The starting design is a 69-residue minibinder that lays two helices, and the loop joining them, against an AMP-binding enzyme C-terminal domain-containing protein. Every structure and every change in binding described here is a computer prediction, not a measurement.

Target: MAPAELEALLLTHPAITDAAVIPLPDEEAGQIPKAFVVTDGPITPEQVSQFVADHVAPYKKVRAVEIIDEIPKAPSGKILRRVLIDRERSAAAAR

Starting design: MSDDELIRLYESLRRRAARILELIVKAPGDDDALTSQYFAAVSARGAVRYELERRRRLRAAGGLPPNNQ

Modelled complex:
Amino acid sequence: MAPAELEALLLTHPAITDAAVIPLPDEEAGQIPKAFVVTDGPITPEQVSQFVADHVAPYKKVRAVEIIDEIPKAPSGKILRRVLIDRERSAAAAR
Amino acid sequence: MSDDELIRLYESLRRRAARILELIVKAPGDDDALTSQYFAAVSARGAVRYELERRRRLRAAGGLPPNNQ
């Protein structure tokens, strides 16, 4: 599934106001590596993951979800996936 | 497709996804084509794993013939 399709699905949830999906190393499950969501209500990463699982084939589930304050975007409105990718790589290296 | 063929396909897709991720990491900025290729490989890999697990469950239940060795 292309990232845009998963992002569009996430945006159908009333508590999710913005979404981005990025590639990360996760070879164990064949799931989309990580989703970031901006929320406007009480929802947990686990509930986001379950929402996706309810709407996609079992092998397209999202295992890693993080709630963040905003999705980084260019002035054009394009999601800057590189910013999220670099953030995740820096966090993994610091651990 | 035999289980052996599925296993080989799984490993091929795992290696493909890893190579594409290395390219994504090294790229100076976002590359929509590489990102799309990565997610296609990961999705296909997931489908193969799911089918192998489905066959394993059905053999445990006696619903499929034994895997060819």

On the binder's first helix, Leu21 and Ile24 rest on the target strand around Pro23, while the loop holds target Arg81 and Arg82. On the second helix, Asp32 pairs with target Lys78, Tyr38 and Phe39 cover target strand residues, and Ala47 and Tyr50 reach target Tyr59. Each mutant is made from, and compared with, the best design so far, called the template. All mutations are in the binder.

## Positions 30 and 39

Problem: How does Asp30Gln+Phe39Val fare?

Solution: It ranks worse, with no reliable pose. In the template, Asp30 hydrogen-bonds to the backbone of target Arg81 and Arg82, and Phe39 lies against target Pro3, Val21, Ile22, Pro23, Ile32 and Pro33. Losing either the charge or the broad ring could be responsible.

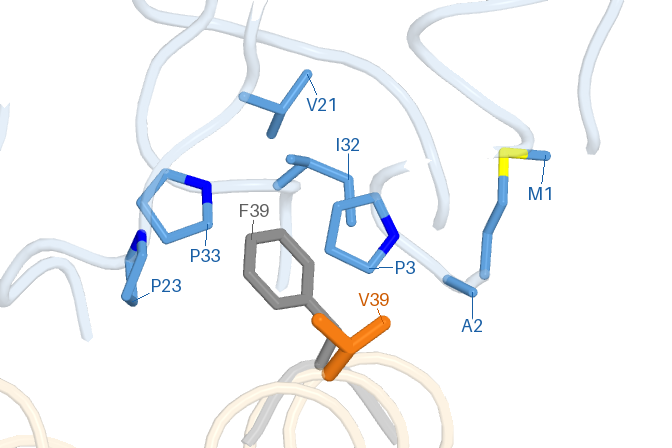
Phe39Val, overlaid on the template's pose, near target Pro3, Val21 and Pro33, with the old side chain gray, the new one orange and the target blue. In every panel, a dashed line is a polar contact in that particular model; the text goes by what most predictions agree on, which may be fewer bonds.

## Positions 21 and 47

Problem: What comes of Leu21Thr+Ala47Val, one on each helix?

Solution: The mutant ranks worse and cannot be placed with confidence. Leu21 covers target Pro23, Leu24 and Pro25, a greasy stretch that short, polar threonine probably suits less well. Valine also adds bulk where Ala47 meets target Tyr59, so the cause is unresolved.

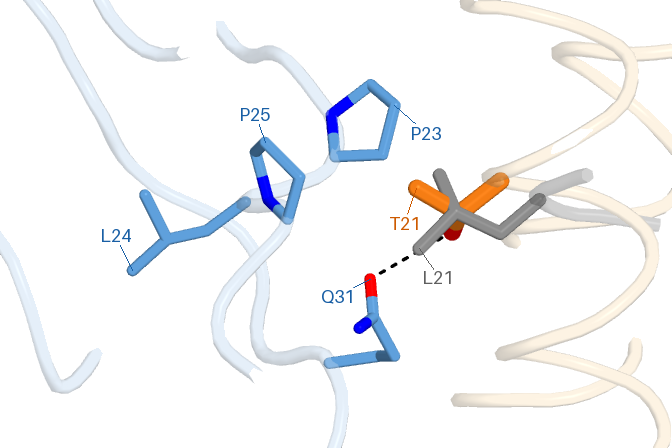
Leu21Thr beside target Pro23, Leu24 and Pro25.

## Positions 42 and 50

Problem: What does Val42Ile+Tyr50Asp do on the second helix?

Solution: The ranking is about level, so the template stays. Val42 only grazes target Gly30 and Gln31, whereas the longer isoleucine reaches target Ile32. Asp50 keeps tyrosine's contact with target Tyr59 but loses Pro58. These shifts may cancel, or both may matter little.

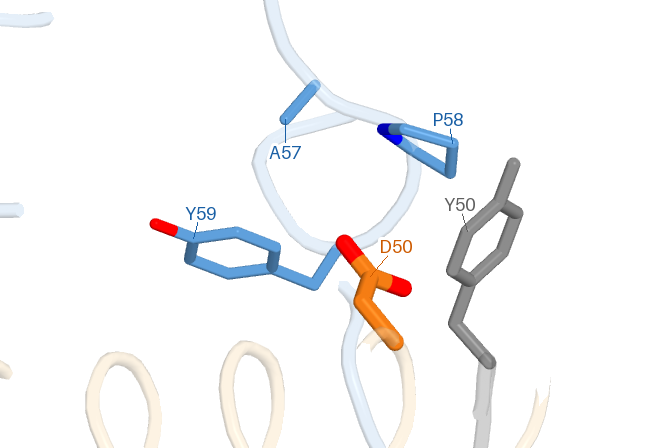
Tyr50Asp near target Pro58 and Tyr59.

## Positions 10 and 41

Problem: Does Tyr10Arg+Ala41Thr change the ranking?

Solution: It ranks worse, and the pose becomes uncertain. Neither original residue touches the target consistently, so contacts do not explain this. An effect on the binder's own helices is possible.

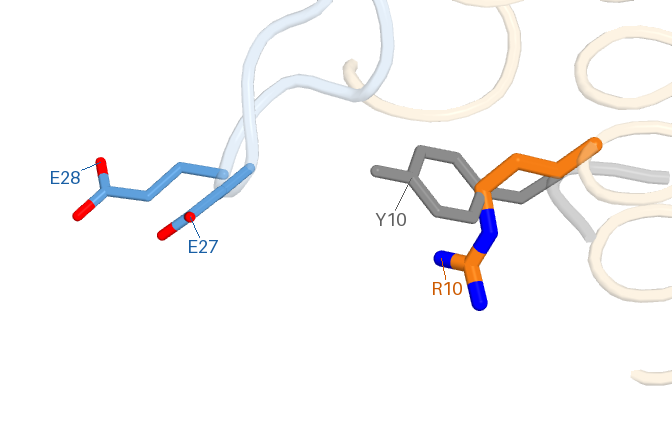
Tyr10Arg with target Glu27 and Glu28.

## Positions 45 and 46

Problem: How do the neighboring mutations Arg45Ala+Gly46Asn perform?

Solution: They rank worse and yield no dependable pose. Arg45 brushes target Asp26 and Gly30, and Gly46 brushes target Gly30 and Tyr59. Alanine removes a positive charge near an acid, while asparagine adds a side chain where room may be scarce; either could matter.

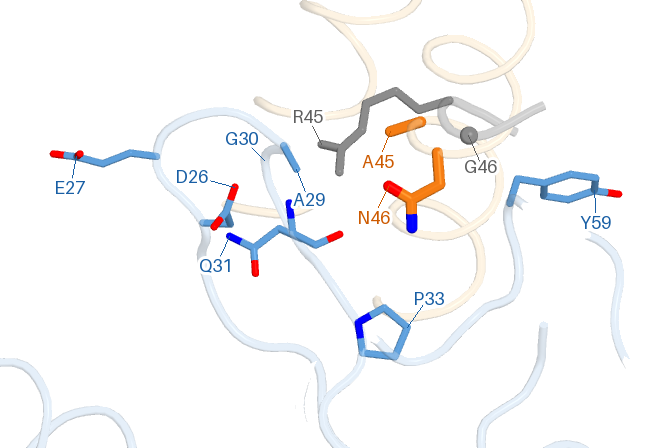
Arg45Ala+Gly46Asn near target Asp26, Gly30 and Tyr59.

## Position 50

Problem: What happens with Tyr50His?

Solution: The ranking hardly moves, and the template is kept. The smaller ring retains target Pro58 and lets go of Tyr59. Together with the aspartate mutant, this suggests a tolerant position at the edge of the interface.

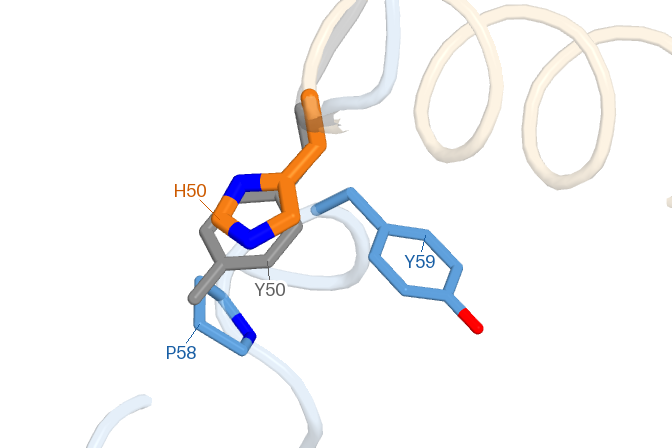
Tyr50His beside target Pro58 and Tyr59.

## Position 30

Problem: What does the loop mutation Asp30Gln do alone?

Solution: It ranks worse, with no trustworthy pose. Aspartate's short, negative side chain is well suited to accepting backbone hydrogen bonds at target Arg81 and Arg82, in positive surroundings. Longer, neutral glutamine probably cannot reproduce that fit. This mutation could by itself account for the earlier Asp30Gln+Phe39Val result.

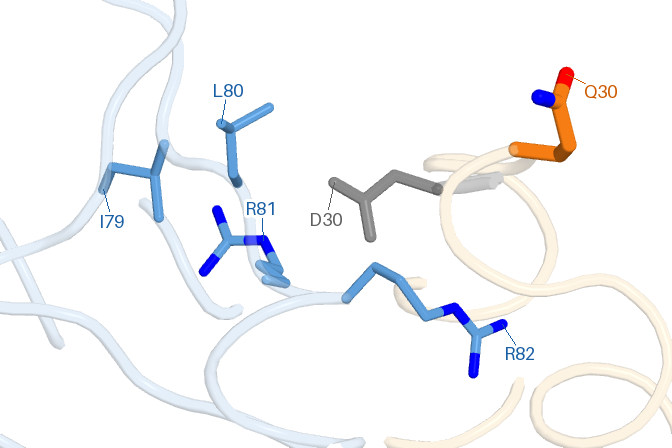
Asp30Gln, overlaid on the template's pose, by target Arg81 and Arg82.

## Positions 24 and 39

Problem: Where does Ile24Met+Phe39Asp rank?

Solution: It ranks worse, and its placement is unclear. Ile24 rests on target Pro23 and makes a backbone hydrogen bond to target Arg82. Methionine stays nonpolar, but aspartate puts a charge on the hydrophobic patch under Phe39. That is the likelier cost, although the pair does not isolate it.

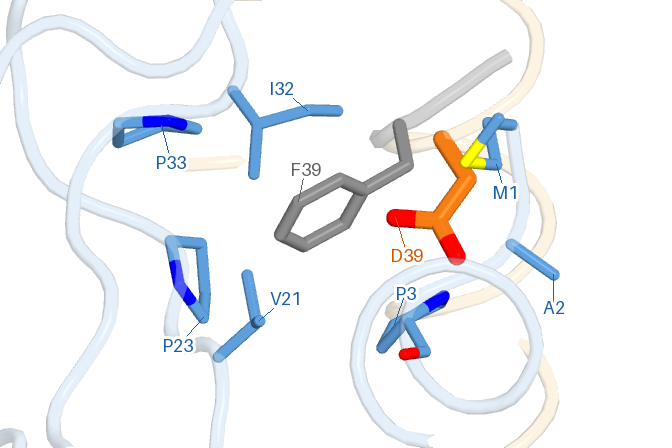
Phe39Asp, overlaid on the template's pose, among target Pro3, Val21, Pro23 and Pro33.

## Positions 21 and 43

Problem: What is the effect of Leu21Trp+Ser43Tyr?

Solution: This mutant ranks far better and becomes the template. Trp21 keeps leucine's contacts with target Pro23, Leu24 and Pro25 and extends to Arg89. Where Ser43 only skimmed the target, Tyr43 lies against its Ala2 and Lys60. Rings pack well on prolines and on the long stems of arginine and lysine, so both mutations may contribute. Meanwhile, Phe39 trades target Ile32 for Ala2, and Val25 loses its backbone hydrogen bond to target Arg82.

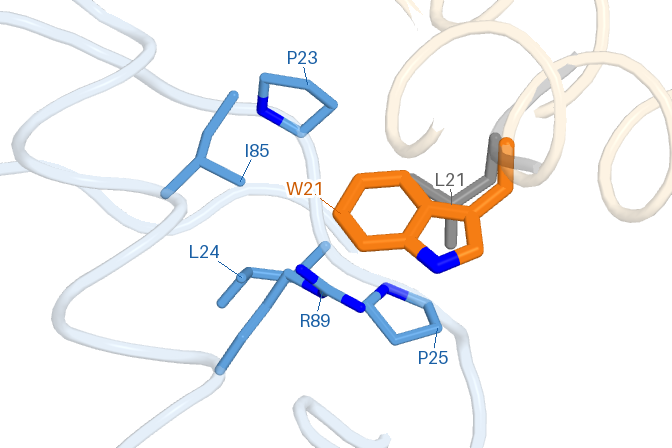
Leu21Trp with target Pro23, Leu24, Pro25 and Arg89.

## Position 39

Problem: How does the new template respond to Phe39Arg?

Solution: The mutant ranks far worse and has no convincing pose. Phe39 sits among target Ala2, Pro3, Val21, Ile22, Pro23 and Pro33, all nonpolar. Arginine likely matches this surface poorly in shape and finds no partner there for its charge.

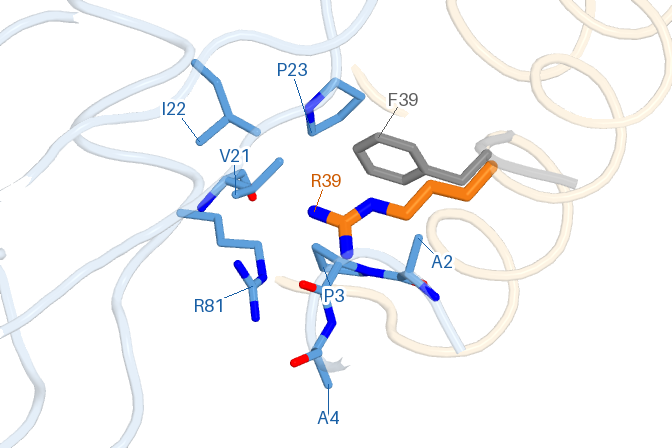
Phe39Arg, overlaid on the template's pose, near target Pro3, Val21 and Pro23.

## Position 45

Problem: What follows from Arg45Ile?

Solution: It ranks worse. In this template Arg45 forms a salt bridge with target Asp26, while isoleucine makes no lasting contact. Binder Arg14 gains a hydrogen bond to the backbone of target Glu27, and binder Thr35 leaves target Pro3. The result suggests that position 45 needs length and a polar tip.

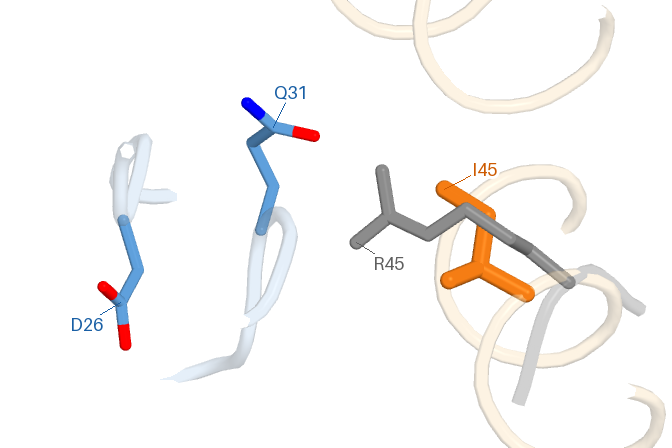
Arg45Ile near target Asp26 and Gln31.

## Position 39 again

Problem: How does Phe39Gln compare with the template?

Solution: It ranks far worse, again without a reliable pose. Glutamine is neutral, so charge cannot be the whole story at this site. Losing the ring's fit against target Pro3, Val21 and their nonpolar neighbors is a more plausible common cause.

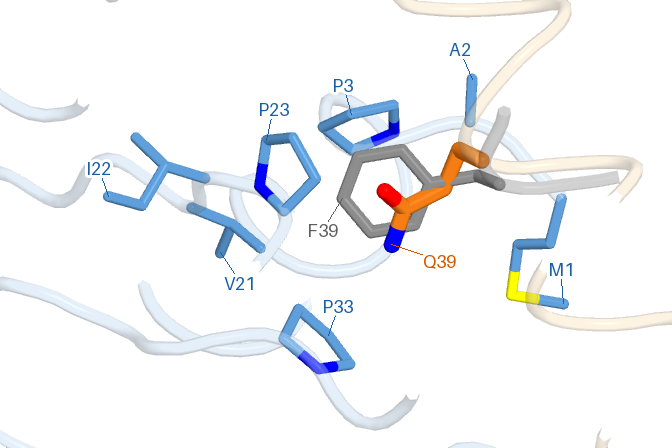
Phe39Gln among target Pro3, Val21, Pro23 and Pro33.

## Positions 14 and 38

Problem: What does Arg14Gln+Tyr38Trp bring?

Solution: It ranks better and takes over as the template. Tyr38 touches target Pro23 and Ile32 and hydrogen-bonds to the backbone of target Leu24. Trp38 gives up that bond, keeps the packing, spreads onto target Gln31 and Pro33, and hydrogen-bonds to Gln31. Position 14 stays marginal, moving from target Asp26 toward Ala29, Gly30 and Gln31.

Elsewhere, Ala17 gains target Gln31 and Trp21 gains target Ile85, while Phe39 loses target Ile22 and Pro23. The larger ring at 38 seems the likelier source of the gain, but it is not tested alone.

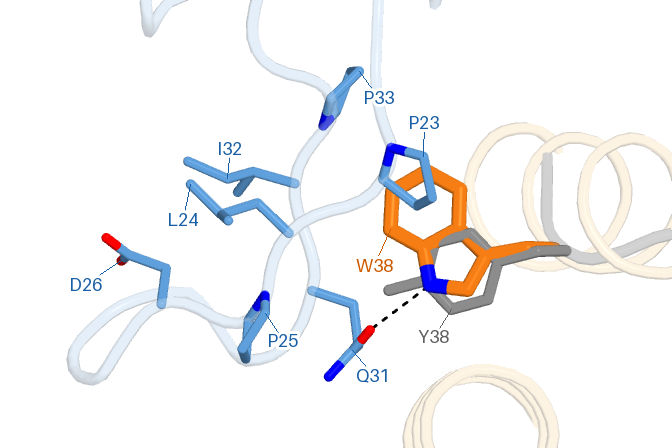
Tyr38Trp with target Pro23, Gln31, Ile32 and Pro33.

## Positions 39 and 43

Problem: How does Phe39Ile+Tyr43Trp fare?

Solution: The pair ranks far worse. Ile39 keeps target Ala2 and Pro3 but loses Val21 and Pro33. Trp43 adds target Leu6 to tyrosine's Ala2, Tyr59 and Lys60. Binder Val42 gains target Gln31, and Trp21 slips off target Leu24. Isoleucine may underfill the patch, though Trp43 could share the blame.

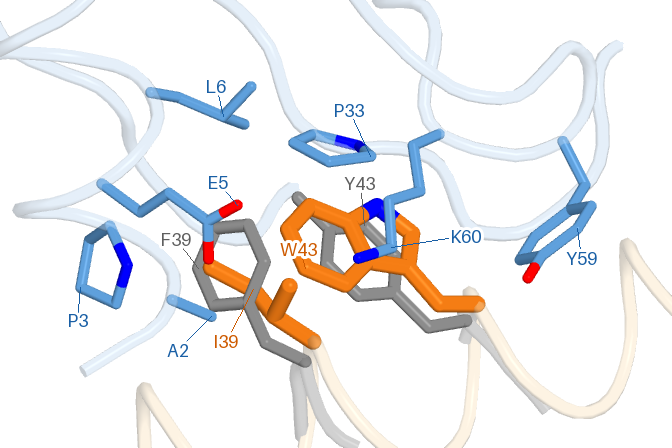
Phe39Ile+Tyr43Trp near target Ala2, Pro3, Leu6, Pro33 and Lys60.

## Positions 14 and 47

Problem: What results from Gln14Ile+Ala47Val?

Solution: The mutant ranks worse. Ile14 loses glutamine's light touch on the target loop around Gly30, while Val47 meets target Tyr59 just as alanine does. These small shifts explain little. Both new residues branch close to the backbone, which helices tend to disfavor.

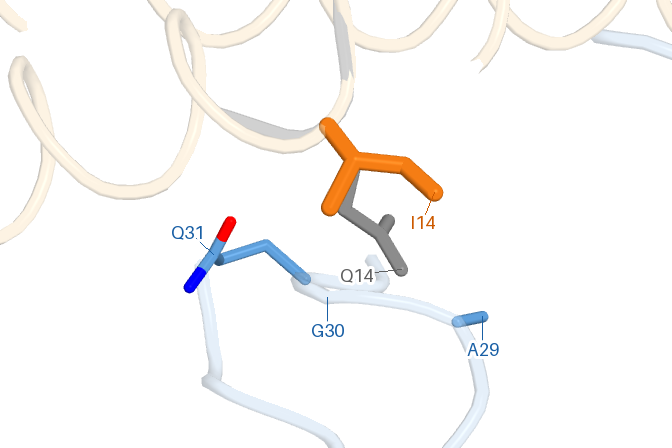
Gln14Ile near target Ala29, Gly30 and Gln31.

## Position 25

Problem: What does Val25Lys do on the first helix?

Solution: It ranks better and is carried forward as the template. Like valine, lysine packs against target Arg89, but it brings a like charge close and shows no backbone hydrogen bond to target Arg82. The contacts do not account for the gain. Lysine's greater preference for helices may help.

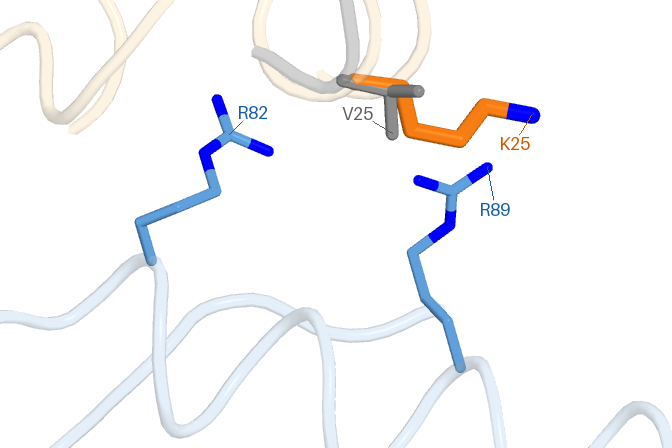
Val25Lys beside target Arg82 and Arg89.

## Another residue at 39

Problem: Where does Phe39Trp rank?

Solution: It ranks far worse. Tryptophan keeps target Pro3, Val21 and Pro33 and exchanges Ala2 for Leu6, while binder Ile24 loses target Pro23. The larger ring may nudge the binder out of position. Being aromatic is apparently not enough here, and the patch seems to select for phenylalanine's size and shape.

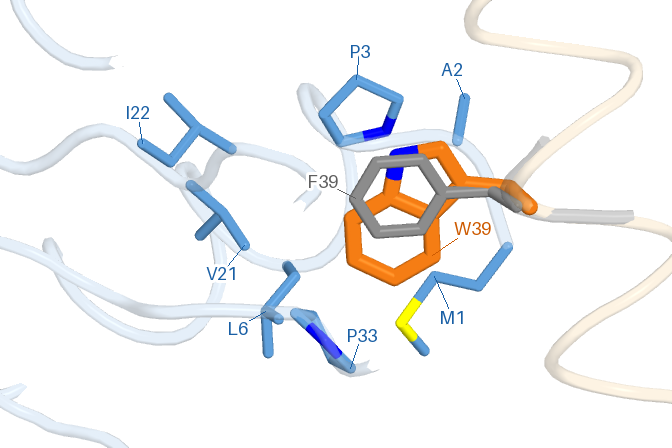
Phe39Trp among target Pro3, Leu6, Val21 and Pro33.

## Position 30 again

Problem: What happens with Asp30Tyr?

Solution: This mutant ranks far worse. Tyrosine lies against target Arg81 and Ile85, and binder Val42 picks up target Gln31, but aspartate's hydrogen bonds to the backbone of target Arg81 and Arg82 disappear. As with glutamine, the likely cost is losing a short acid that fits this spot.

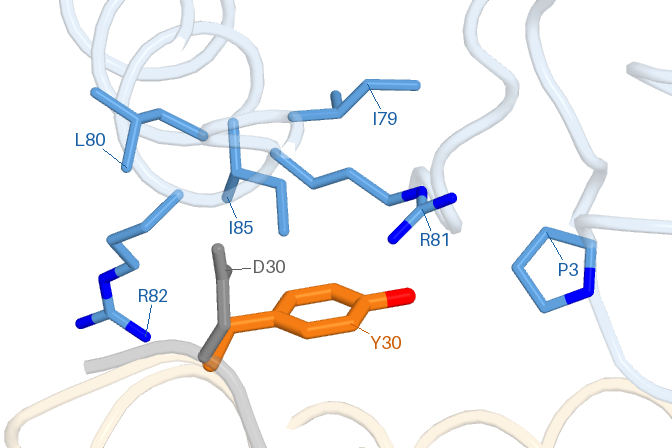
Asp30Tyr near target Arg81, Arg82 and Ile85.

## The resulting design

The best design overall is the Val25Lys mutant, which carries Arg14Gln+Leu21Trp+Val25Lys+Tyr38Trp+Ser43Tyr. It ranks far better than the start, and its interface is predicted with confidence.

Final design: MSDDELIRLYESLQRRAARIWELIKKAPGDDDALTSQWFAAVYARGAVRYELERRRRLRAAGGLPPNNQ

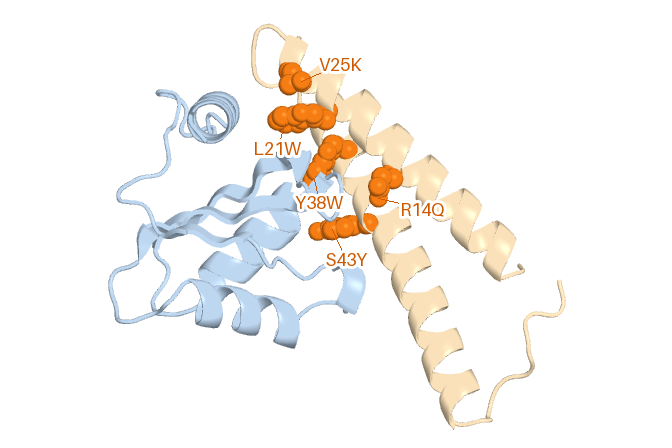
The whole final complex, with the target pale blue, the binder pale orange and side chains that differ from the start as orange spheres.

## What this target wants

The predictions favor aromatic side chains along the target's proline-rich surface. Binder Trp21 spans target Pro23 to Pro25 and reaches Ile85 and Arg89, Trp38 covers Pro23 and Gln31 to Pro33, and Tyr43 meets Ala2 and Lys60. Each arrives with another mutation, so their separate contributions are unknown. At position 39, against target Ala2, Pro3, Val21 and Pro33, phenylalanine is preferred over every alternative tried.

They also favor particular polar anchors: Asp30 at the backbone of target Arg81 and Arg82, supported by backbone hydrogen bonds from binder Ile24, Ala27 and Gly29 to Arg82, and Arg45, which in the final design hydrogen-bonds to the backbone of target Ala29 and Gln31. Lysine is preferred to valine at 25 for unclear reasons, and position 50 appears tolerant.

The predictions argue against polar, charged or oversized residues at 39, against trading the acid at 30 for a longer neutral side chain, and against shortening Arg45. Smaller nonpolar residues at 39, threonine at 21 and valine at 47 also rank worse, though they are tested only in pairs.